# Nanobody variants against a YlxR family protein

The target is a YlxR family protein from Bacteria candidate phyla.

Target sequence: MPKHQPIRTCIATGVKKPKNELVRLVRLQDEKTGKELVKVDPKGKLRGRGASLDATLEAFDLALKKKAIERALKLERKLTPPETEQLRTDFQEVIDERNFRQGNKVVRFKISKEELDAKLENHQGS

Starting nanobody, numbered sequentially along the chain: QVQLVETGGGLVQPGGSLRLSCTASGFTVGDNPMTWYRQAPGKQRELVAVIWVVAGTTNYTDSVRGRFTISRDNTKNMVYLQMNSLKPEDTAVYYCNVLNSNSWGQGTQVTVSS

Predicted structure:
């Protein structure tokens, strides 16, 4: 019997794929503050309400434009720009890790030192 | 600004071990995928290891898998490369970096020689 993966639907594009070909987002609650948190859950093991996205930045950006993340996770608030920027960065890392693991090398490093320094300073909360 | 300082290199016999350290300043190690690269004389710099943040996994080039271990200490803002079962082919200058950076420190020389 061949093993199968459950099929999930991308909340932005509607594409249907095996679960392991999508990236899961999950709604969590901070136990100390009670605040809703949204995290990228690449292993699919975090407990909470989840939503699936096709593993591309295009699908992620479309989900942001359509407010699909808030709707699919039934958030009680809107995500702020800093939160969506952090999610996008985390989502990009998952794409990169999967490409690396599958033998798809990052063919080119296209970021100059100046661009990277700016990106790192933005992530360091400058 | 962003600065990476590699230490811990040295001369070691085949089969020996070394632990490299990378001290980072100007950014947070725990928030960025970190890498080790190496460059032998006359060769292009090559990736050795990656430690990922969100996935929480590590990856290695085939020639070092099972012998080298990348790790980090977020409280000290440091990255490490434990190198076991060293071979002459591992002789190189070793560099740490943020993934996809083209800005390099001086590196640390590792020489494996009988």
């Amino acid at each position: 019997m061949p093993k199968h993966q459950p099929i999930r639907t991308c909340i932005a594009t509607g594409v249907k794929k095996p679960k392991n070909e999508l990236v899961r987002l999950v709604r969590l609650q901070d136990e100390k503050t009670g605040k809703e948190l949204v995290k990228v859950d690449p292993k699919g093991k975090l407990r909470g309400r989840g939503a699936s996205l096709d593993a591309t930045l295009e699908a992620f950006d479309l989900a942001l434009k359509k407010k699909a993340i808030e709707r699919a996770l039934k958030l009680e608030r809107k995500l702020t720009p800093p939160e969506t920027e952090q999610l996008r960065t985390d989502f990009q890392e998952v794409i990169d890790e999967r490409n690396f693991r599958q033998g798809n090398k990052v063919v080119r490093f296209k970021i100059s030192k100046e661009e990277l320094d700016a990106k790192l300073e933005n992530h360091q909360g400058s | 600004q962003v600065q990476l300082v590699e230490t811990g290199g040295g001369l070691v016999q085949p089969g020996g071990s070394l632990r490299l350290s990378c001290t980072a300043s100007g950014f947070t190690v725990g928030d960025n995928p970190m890498t080790w690269y190496r460059q032998a004389p006359g060769k292009q710099r090559e990736l050795v290891a990656v430690i990922w943040v969100v996935a929480g996994t590590t990856n290695y080039t085939d020639s070092v898998r099972g012998r080298f271990t990348i790790s980090r200490d977020n409280t000290k803002n440091m990255v490490y490369l434990q190198m076991n079962s060293l071979k002459p082919e591992d002789t190189a200058v070793y560099y740490c970096n943020v993934l996809n950076s083209n800005s390099w420190g001086q590196g640390t020389q590792v020489t494996v020689s009988s």

Every structure and every effect on binding described here is computed, not measured.

## Variant 1: Asn32Met, Trp52Ile, Asn100Leu

With Asn32Met, Trp52Ile and Asn100Leu in the nanobody, predicted affinity is far lower, and the starting design remains the current lead. No reliable binding arrangement emerges, so the new contacts are unknown. The original asparagines only graze the target, whereas Trp52 in CDR2 lies against the target's Glu93, Asp96, Glu97 and Phe100. Losing that broad ring is the likeliest cause.

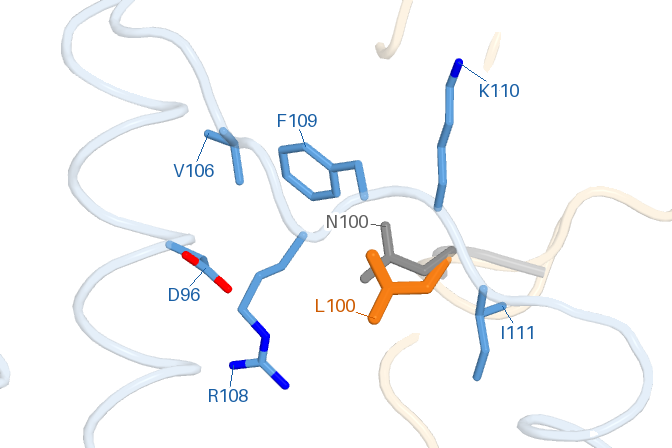
Asn100Leu near target Asp96, Phe109 and Ile111, with the old side chain gray, the new one orange and target residues blue. The close-ups each come from a single predicted structure, whose polar contacts are dashed; a bond that most other predictions lack is treated as absent in the text.

## Variant 2: Trp52Phe, Val53Ser, Ala55Thr

The CDR2 replacements Trp52Phe, Val53Ser and Ala55Thr make the modelled interaction much weaker and are dropped. The smaller ring at 52 no longer reaches target Phe100, and Thr55 loses alanine's backbone hydrogen bond to target Glu93. Ser53 adds a hydrogen bond to that glutamate, apparently too little to compensate.

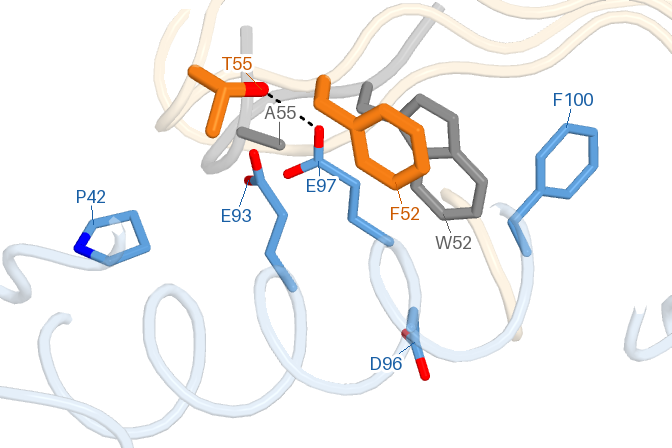
Trp52Phe and Ala55Thr with target Pro42, Glu93, Asp96, Glu97 and Phe100.

## Variant 3: Thr28Lys, Asn100Tyr

Combining Thr28Lys with Asn100Tyr increases predicted affinity, and this variant becomes the current lead. In CDR3, Asn100 hardly meets the target. Tyrosine hydrogen-bonds to target Asp96, rests against Phe109 and pairs backbones with Ile111, although the binder's Ser101 loses its packing on target Leu116. Neither residue at CDR1 position 28 makes a lasting contact, so tyrosine probably supplies the gain, though it is not tested alone.

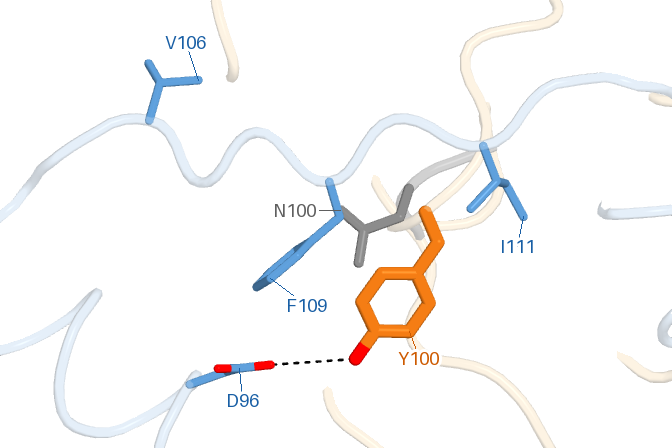
Asn100Tyr with target Asp96, Val106, Phe109 and Ile111.

## Variant 4: Asn59Trp, Leu99Tyr, Ser101Arg

A nanobody carrying Asn59Trp, Leu99Tyr and Ser101Arg is predicted to bind better and takes over as the current lead. Trp59 in CDR2 keeps asparagine's contact with target Phe100, and Tyr99 in CDR3 now joins it, where leucine had no stable partner. Unlike the serine, which only brushed the target, the binder's Arg101 packs against Leu116 and forms a salt bridge with Asp117. Both aromatic packing and charge pairing plausibly help.

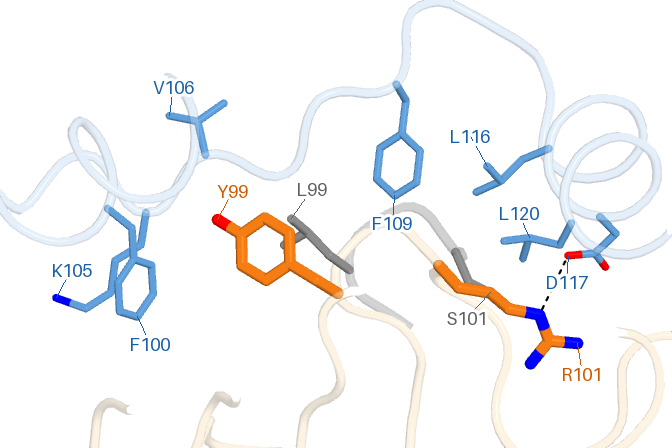
Ser101Arg and Leu99Tyr with target Phe100, Leu116 and Asp117.

## Variant 5: Trp52Phe, Ala55Thr

Predicted affinity decreases sharply with Trp52Phe and Ala55Thr, so the current lead stays. Phe52 reaches target Phe100 this time but gives up Asp96, suggesting that a single ring cannot span what tryptophan does. Thr55 touches target Pro42 and Glu97 but again lacks the backbone bond to Glu93. The pair is thus unfavorable even without Val53Ser.

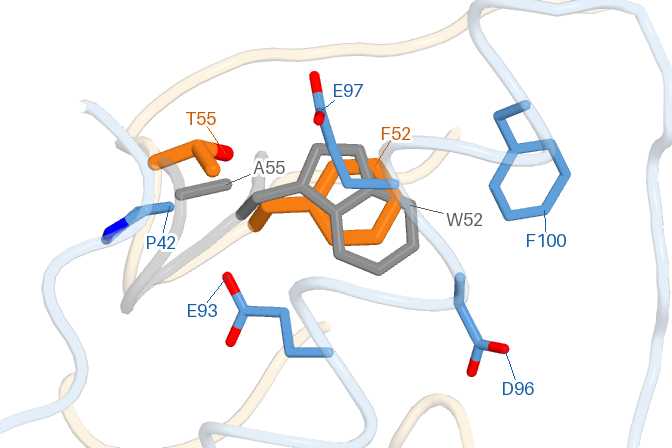
Trp52Phe and Ala55Thr beside target Pro42, Glu93, Asp96, Glu97 and Phe100.

## Variant 6: Pro33Asn, Trp52Phe, Val54Gln

Pro33Asn, Trp52Phe and Val54Gln leave the nanobody far less likely to bind, by the model, and are discarded. The complex is too uncertain to assign new contacts. All three original residues lean on target Glu93, and Val54 also nestles among Val40, Pro42, Asp90 and Val94. A longer, polar glutamine may suit that partly hydrophobic spot poorly, but the loss of Trp52 could be explanation enough.

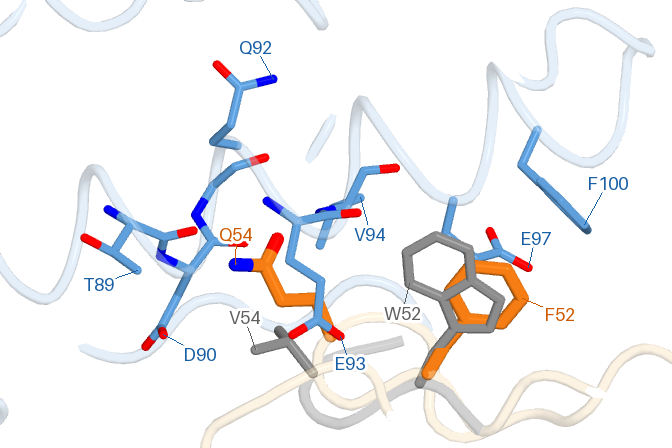
Val54Gln and Trp52Phe, with the variant laid onto the earlier design's pose, near target Asp90, Glu93, Val94 and Phe100.

## Variant 7: Phe27Ser, Thr58Leu, Tyr99Arg

For Phe27Ser, Thr58Leu and Tyr99Arg together, predicted affinity is lower, and the current lead is unchanged. Ser27 in CDR1 loses phenylalanine's contact with target Leu120, and Arg99 only skims target Phe100, where tyrosine packed. The nanobody shifts, and position 58 trades a backbone bond to target Arg101 for contacts with Val107 and Phe109. These seem not to repay the lost aromatic packing.

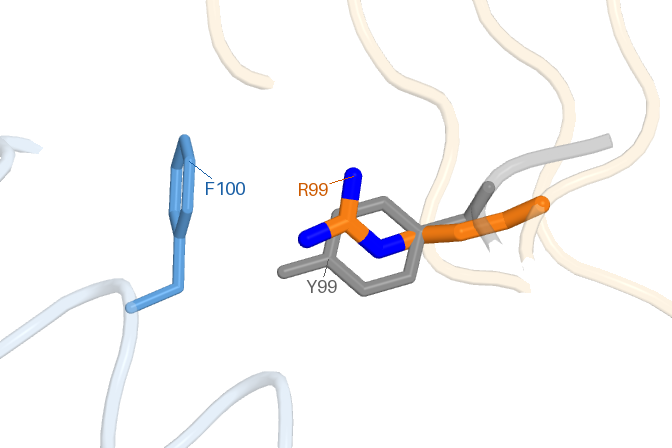
Tyr99Arg near target Phe100, with the old binder laid onto the new pose.

## Variant 8: Pro33Thr, Ala55Pro, Thr57Ile

The modelled interaction gets far weaker with Pro33Thr, Ala55Pro and Thr57Ile, and none is kept. No dependable pose is found, but the chemistry suggests reasons. Proline has no backbone NH, which could cost position 55 its bond to target Glu93. Isoleucine lacks the hydroxyl through which Thr57 bonds to target Glu97 and Arg101. Pro33's packing on target Glu93 is also at risk.

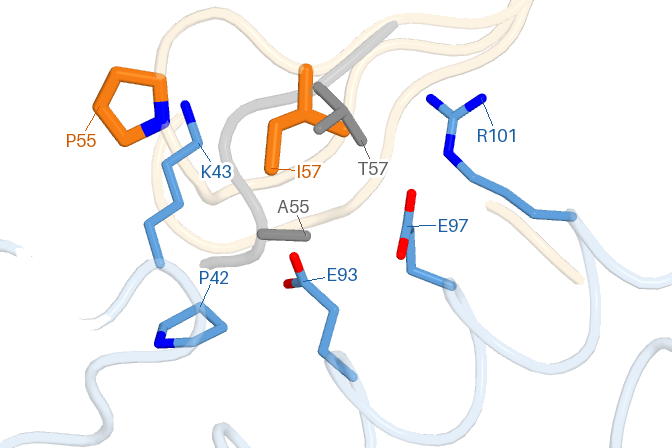
Thr57Ile and Ala55Pro, with the variant laid onto the earlier design's pose, near target Glu93, Glu97 and Arg101.

## Variant 9: Phe27Tyr, Ala55Leu, Val98Met

This variant, with Phe27Tyr, Ala55Leu and Val98Met, is predicted to bind worse and is set aside. Leu55 packs against target Pro42, Lys43 and Glu97 but forfeits the backbone bond to Glu93. The pose moves, and positions 27 and 98 both let go of target Leu120. Extra bulk may be pushing the nanobody out of its earlier fit.

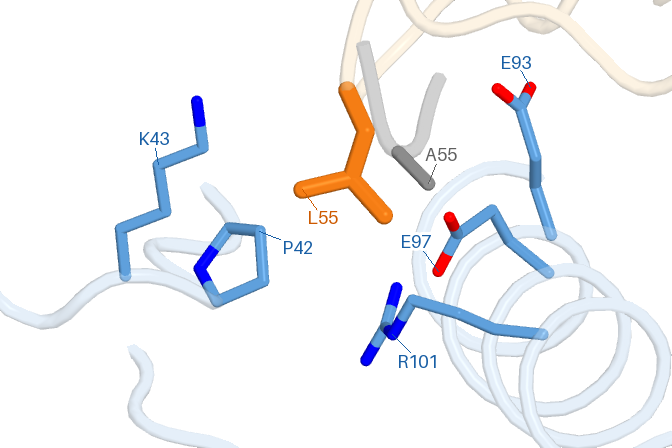
Ala55Leu with target Pro42, Lys43, Glu93 and Glu97.

## Variant 10: Ala55His, Trp59Gln, Tyr100Asp

Ala55His, Trp59Gln and Tyr100Asp bring a large decrease in predicted affinity, so the current lead holds. His55 keeps the backbone bond to target Glu93, and both it and Gln59 hydrogen-bond to target Glu97, while the binder's Thr57 loses its hydrogen bonds. Asp100 touches target Arg108 but abandons tyrosine's packing and bond with Asp96. Repulsion between the aspartates may contribute, as may the smaller surface at 59.

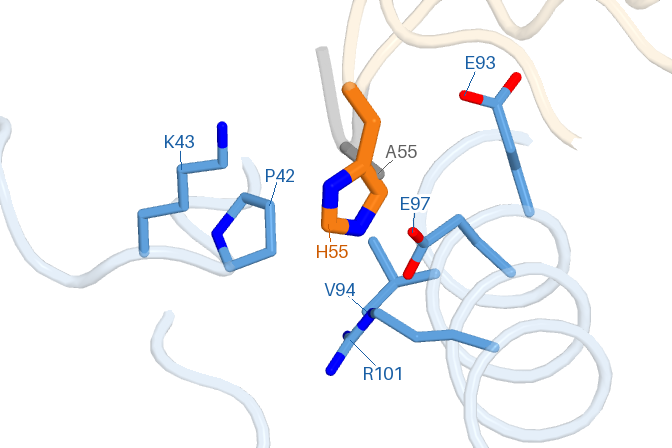
Ala55His with target Pro42, Glu93, Glu97 and Arg101.

## Variant 11: Gly26Tyr, Val54Ala, Tyr100Phe

Predicted affinity is about the same with Gly26Tyr, Val54Ala and Tyr100Phe, and they are not carried forward. Tyr26 finds no steady partner, where glycine made only glancing contact. Ala54 gives up target Val40, Pro42 and Val94 but retains the backbone bond to Glu93. The binder's new Phe100 packs on the target's Phe100 and Val106, while Tyr99 takes over the hydrogen bond to target Asp96. The hydroxyl at 100 therefore looks dispensable in this combination.

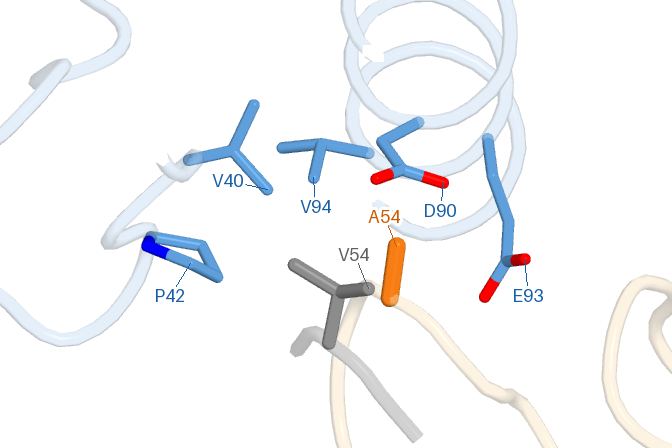
Val54Ala with target Val40, Pro42, Asp90, Glu93 and Val94.

## Variant 12: Asn32Gln, Val98Ile, Tyr99Arg

By the model, Asn32Gln, Val98Ile and Tyr99Arg make the nanobody much less likely to bind, and the current lead stands. Gln32 grazes target Leu120 and Ile98 packs on it, like their predecessors. Arg99 still contacts target Phe100 and gains a salt bridge with Asp96, but the pose shifts and the binder's N-terminus loses contacts with target Asp117 and Glu121. The salt bridge seems a poor substitute for a ring.

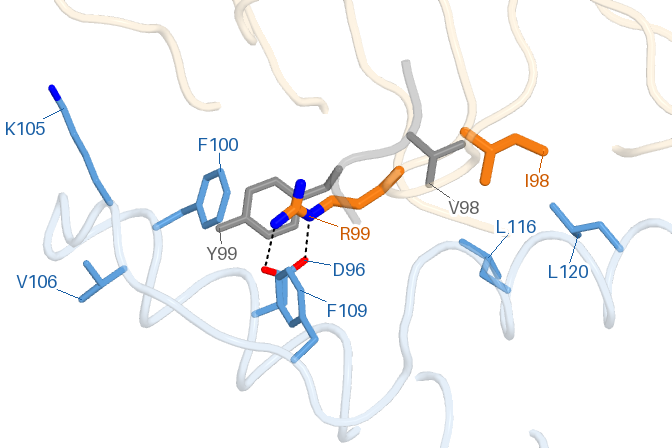
Tyr99Arg and Val98Ile with target Asp96, Phe100 and Leu120.

## Variant 13: Val98Phe, Asn102Asp

The CDR3 replacements Val98Phe and Asn102Asp leave the modelled interaction essentially unchanged and are not adopted. Phe98 keeps valine's contact with target Leu120 and extends to Leu116, while position 102 has no steady partner before or after. N-terminal contacts with target Asp117 and Glu121 disappear here too, so losing them need not be costly, or the added packing offsets it.

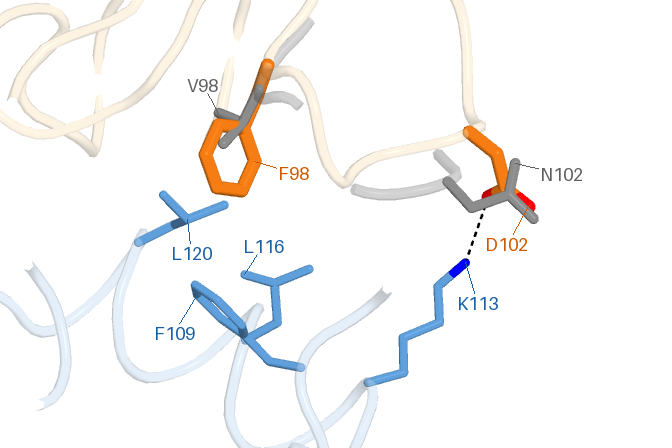
Val98Phe and Asn102Asp with target Phe109, Lys113, Leu116 and Leu120.

## Variant 14: Gly26Ser, Asn32Gln, Tyr99Phe

With Gly26Ser, Asn32Gln and Tyr99Phe, predicted affinity is higher, making this the current lead. In CDR1, faint contacts become packing: Ser26 against target Glu121, and Gln32 against Leu120, which the binder's Val98 releases. Phe99 keeps target Phe100, adds Val106 and Arg108, and forms a backbone hydrogen bond to that arginine. A ring without a hydroxyl may settle more easily here, although the credit cannot be divided.

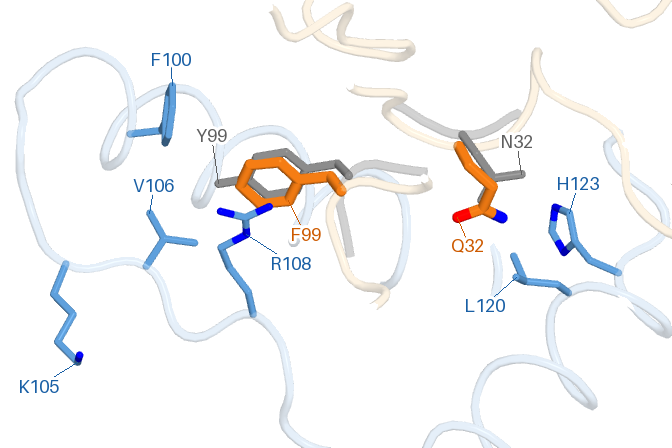
Tyr99Phe and Asn32Gln with target Phe100, Val106, Arg108 and Leu120.

## Variant 15: Lys28Arg, Pro33Glu, Arg101Ile

Introducing Lys28Arg, Pro33Glu and Arg101Ile lowers predicted affinity greatly, and all three are dropped. Glu33 puts a negative charge beside target Glu93, where proline packed. Ile101 loses both the salt bridge to target Asp117 and the contact with Leu116. Position 28 makes little contact either way, so the charge changes at 33 and 101 are the probable causes.

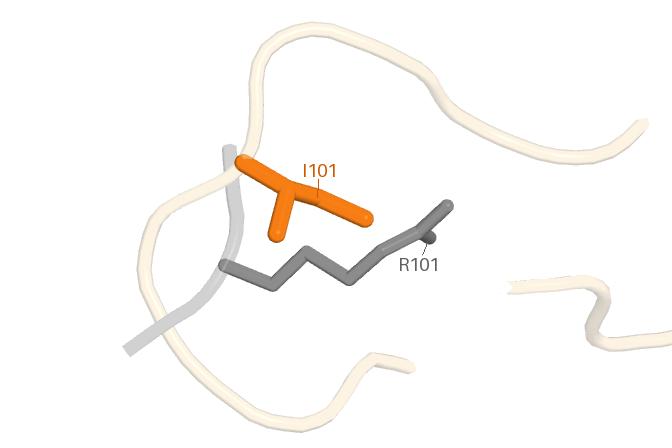
Arg101Ile, with the old binder laid onto the new pose and no target residue close enough to be drawn.

## Variant 16: Phe99Arg, Arg101Leu

Phe99Arg with Arg101Leu is predicted to bind far worse, leaving the current lead in place. In a shifted pose, Arg99 pairs with target Asp96 and packs on Phe109 but leaves Phe100, Val106 and Arg108. Leu101 only brushes target Phe109, without arginine's hold on Leu116 and Asp117. A positive charge apparently serves this loop better at 101 than at 99.

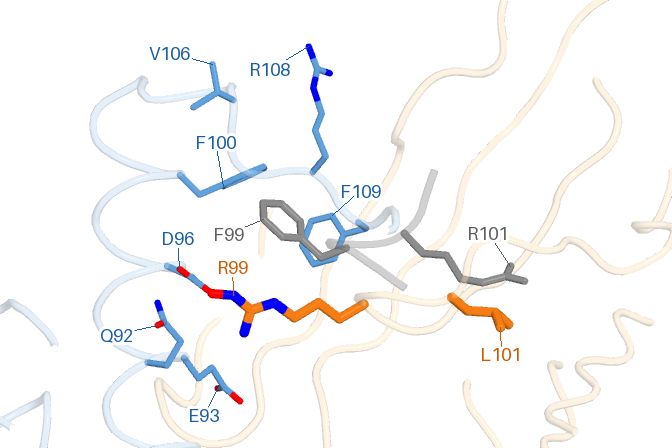
Phe99Arg and Arg101Leu with target Asp96, Phe100, Val106, Arg108 and Phe109.

## Variant 17: Asp31Glu, Trp52Met

Under Asp31Glu and Trp52Met, the modelled interaction weakens greatly, and neither is kept. Glu31 in CDR1 loses aspartate's contact with target His123. Met52 still meets target Glu93 and Glu97 but misses Asp96 and Phe100, probably because a narrow, flexible chain cannot cover the same surface as tryptophan.

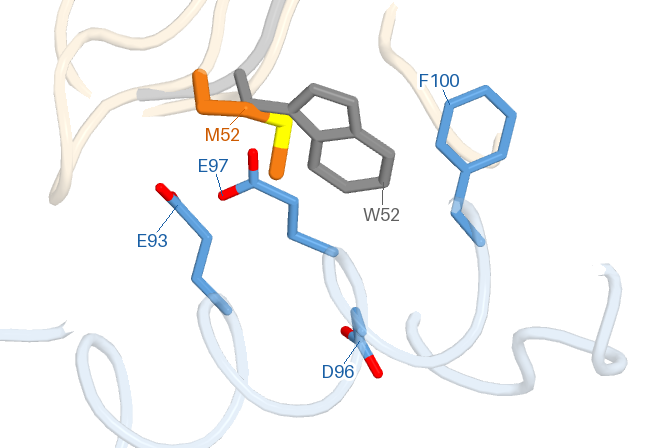
Trp52Met with target Glu93, Asp96, Glu97 and Phe100.

## The final design and what the target favors

Variant 14 is the best overall, with a confidently modelled interface and far higher predicted affinity than the start. It carries Gly26Ser, Thr28Lys, Asn32Gln, Asn59Trp, Leu99Phe, Asn100Tyr and Ser101Arg.

Final sequence: QVQLVETGGGLVQPGGSLRLSCTASSFKVGDQPMTWYRQAPGKQRELVAVIWVVAGTTWYTDSVRGRFTISRDNTKNMVYLQMNSLKPEDTAVYYCNVFYRNSWGQGTQVTVSS

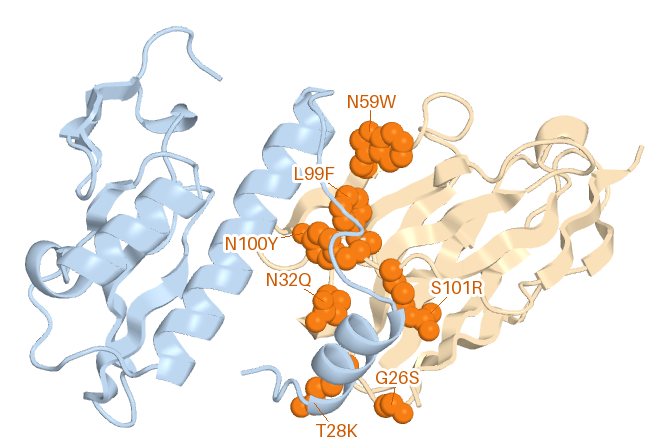
The whole final complex, with the target pale blue, the binder pale orange and side chains that differ from the start as orange spheres.

Because replacements always came in groups, these preferences are inferred. The predictions favor broad aromatic cover of the target helix bearing Glu93, Asp96, Glu97 and Phe100. Binder Trp52 spans these residues, and every variant replacing it is predicted to bind far worse. Binder Leu47, Val50, Trp59 and Phe99 complete the cluster around target Phe100.

Around target Glu93, the predictions favor binder Pro33, backbone hydrogen bonds from 53 and 54, and compact side chains: valine or alanine at 54 and alanine at 55. Nearby, Thr57 offers a hydroxyl to target Glu97 and Arg101.

In CDR3, they favor rings at 99 and 100, with phenylalanine and tyrosine in the best design, and arginine at 101 to pair with target Asp117. Binder Phe27 and Gln32 cover target Leu120.

The model argues against smaller residues at 52, larger ones at 55, arginine at 99, acids at 33 or 100 near the target's carboxylates, and aliphatic residues at 101. A new salt bridge or hydrogen bond is not predicted to be worth giving up the aromatic packing.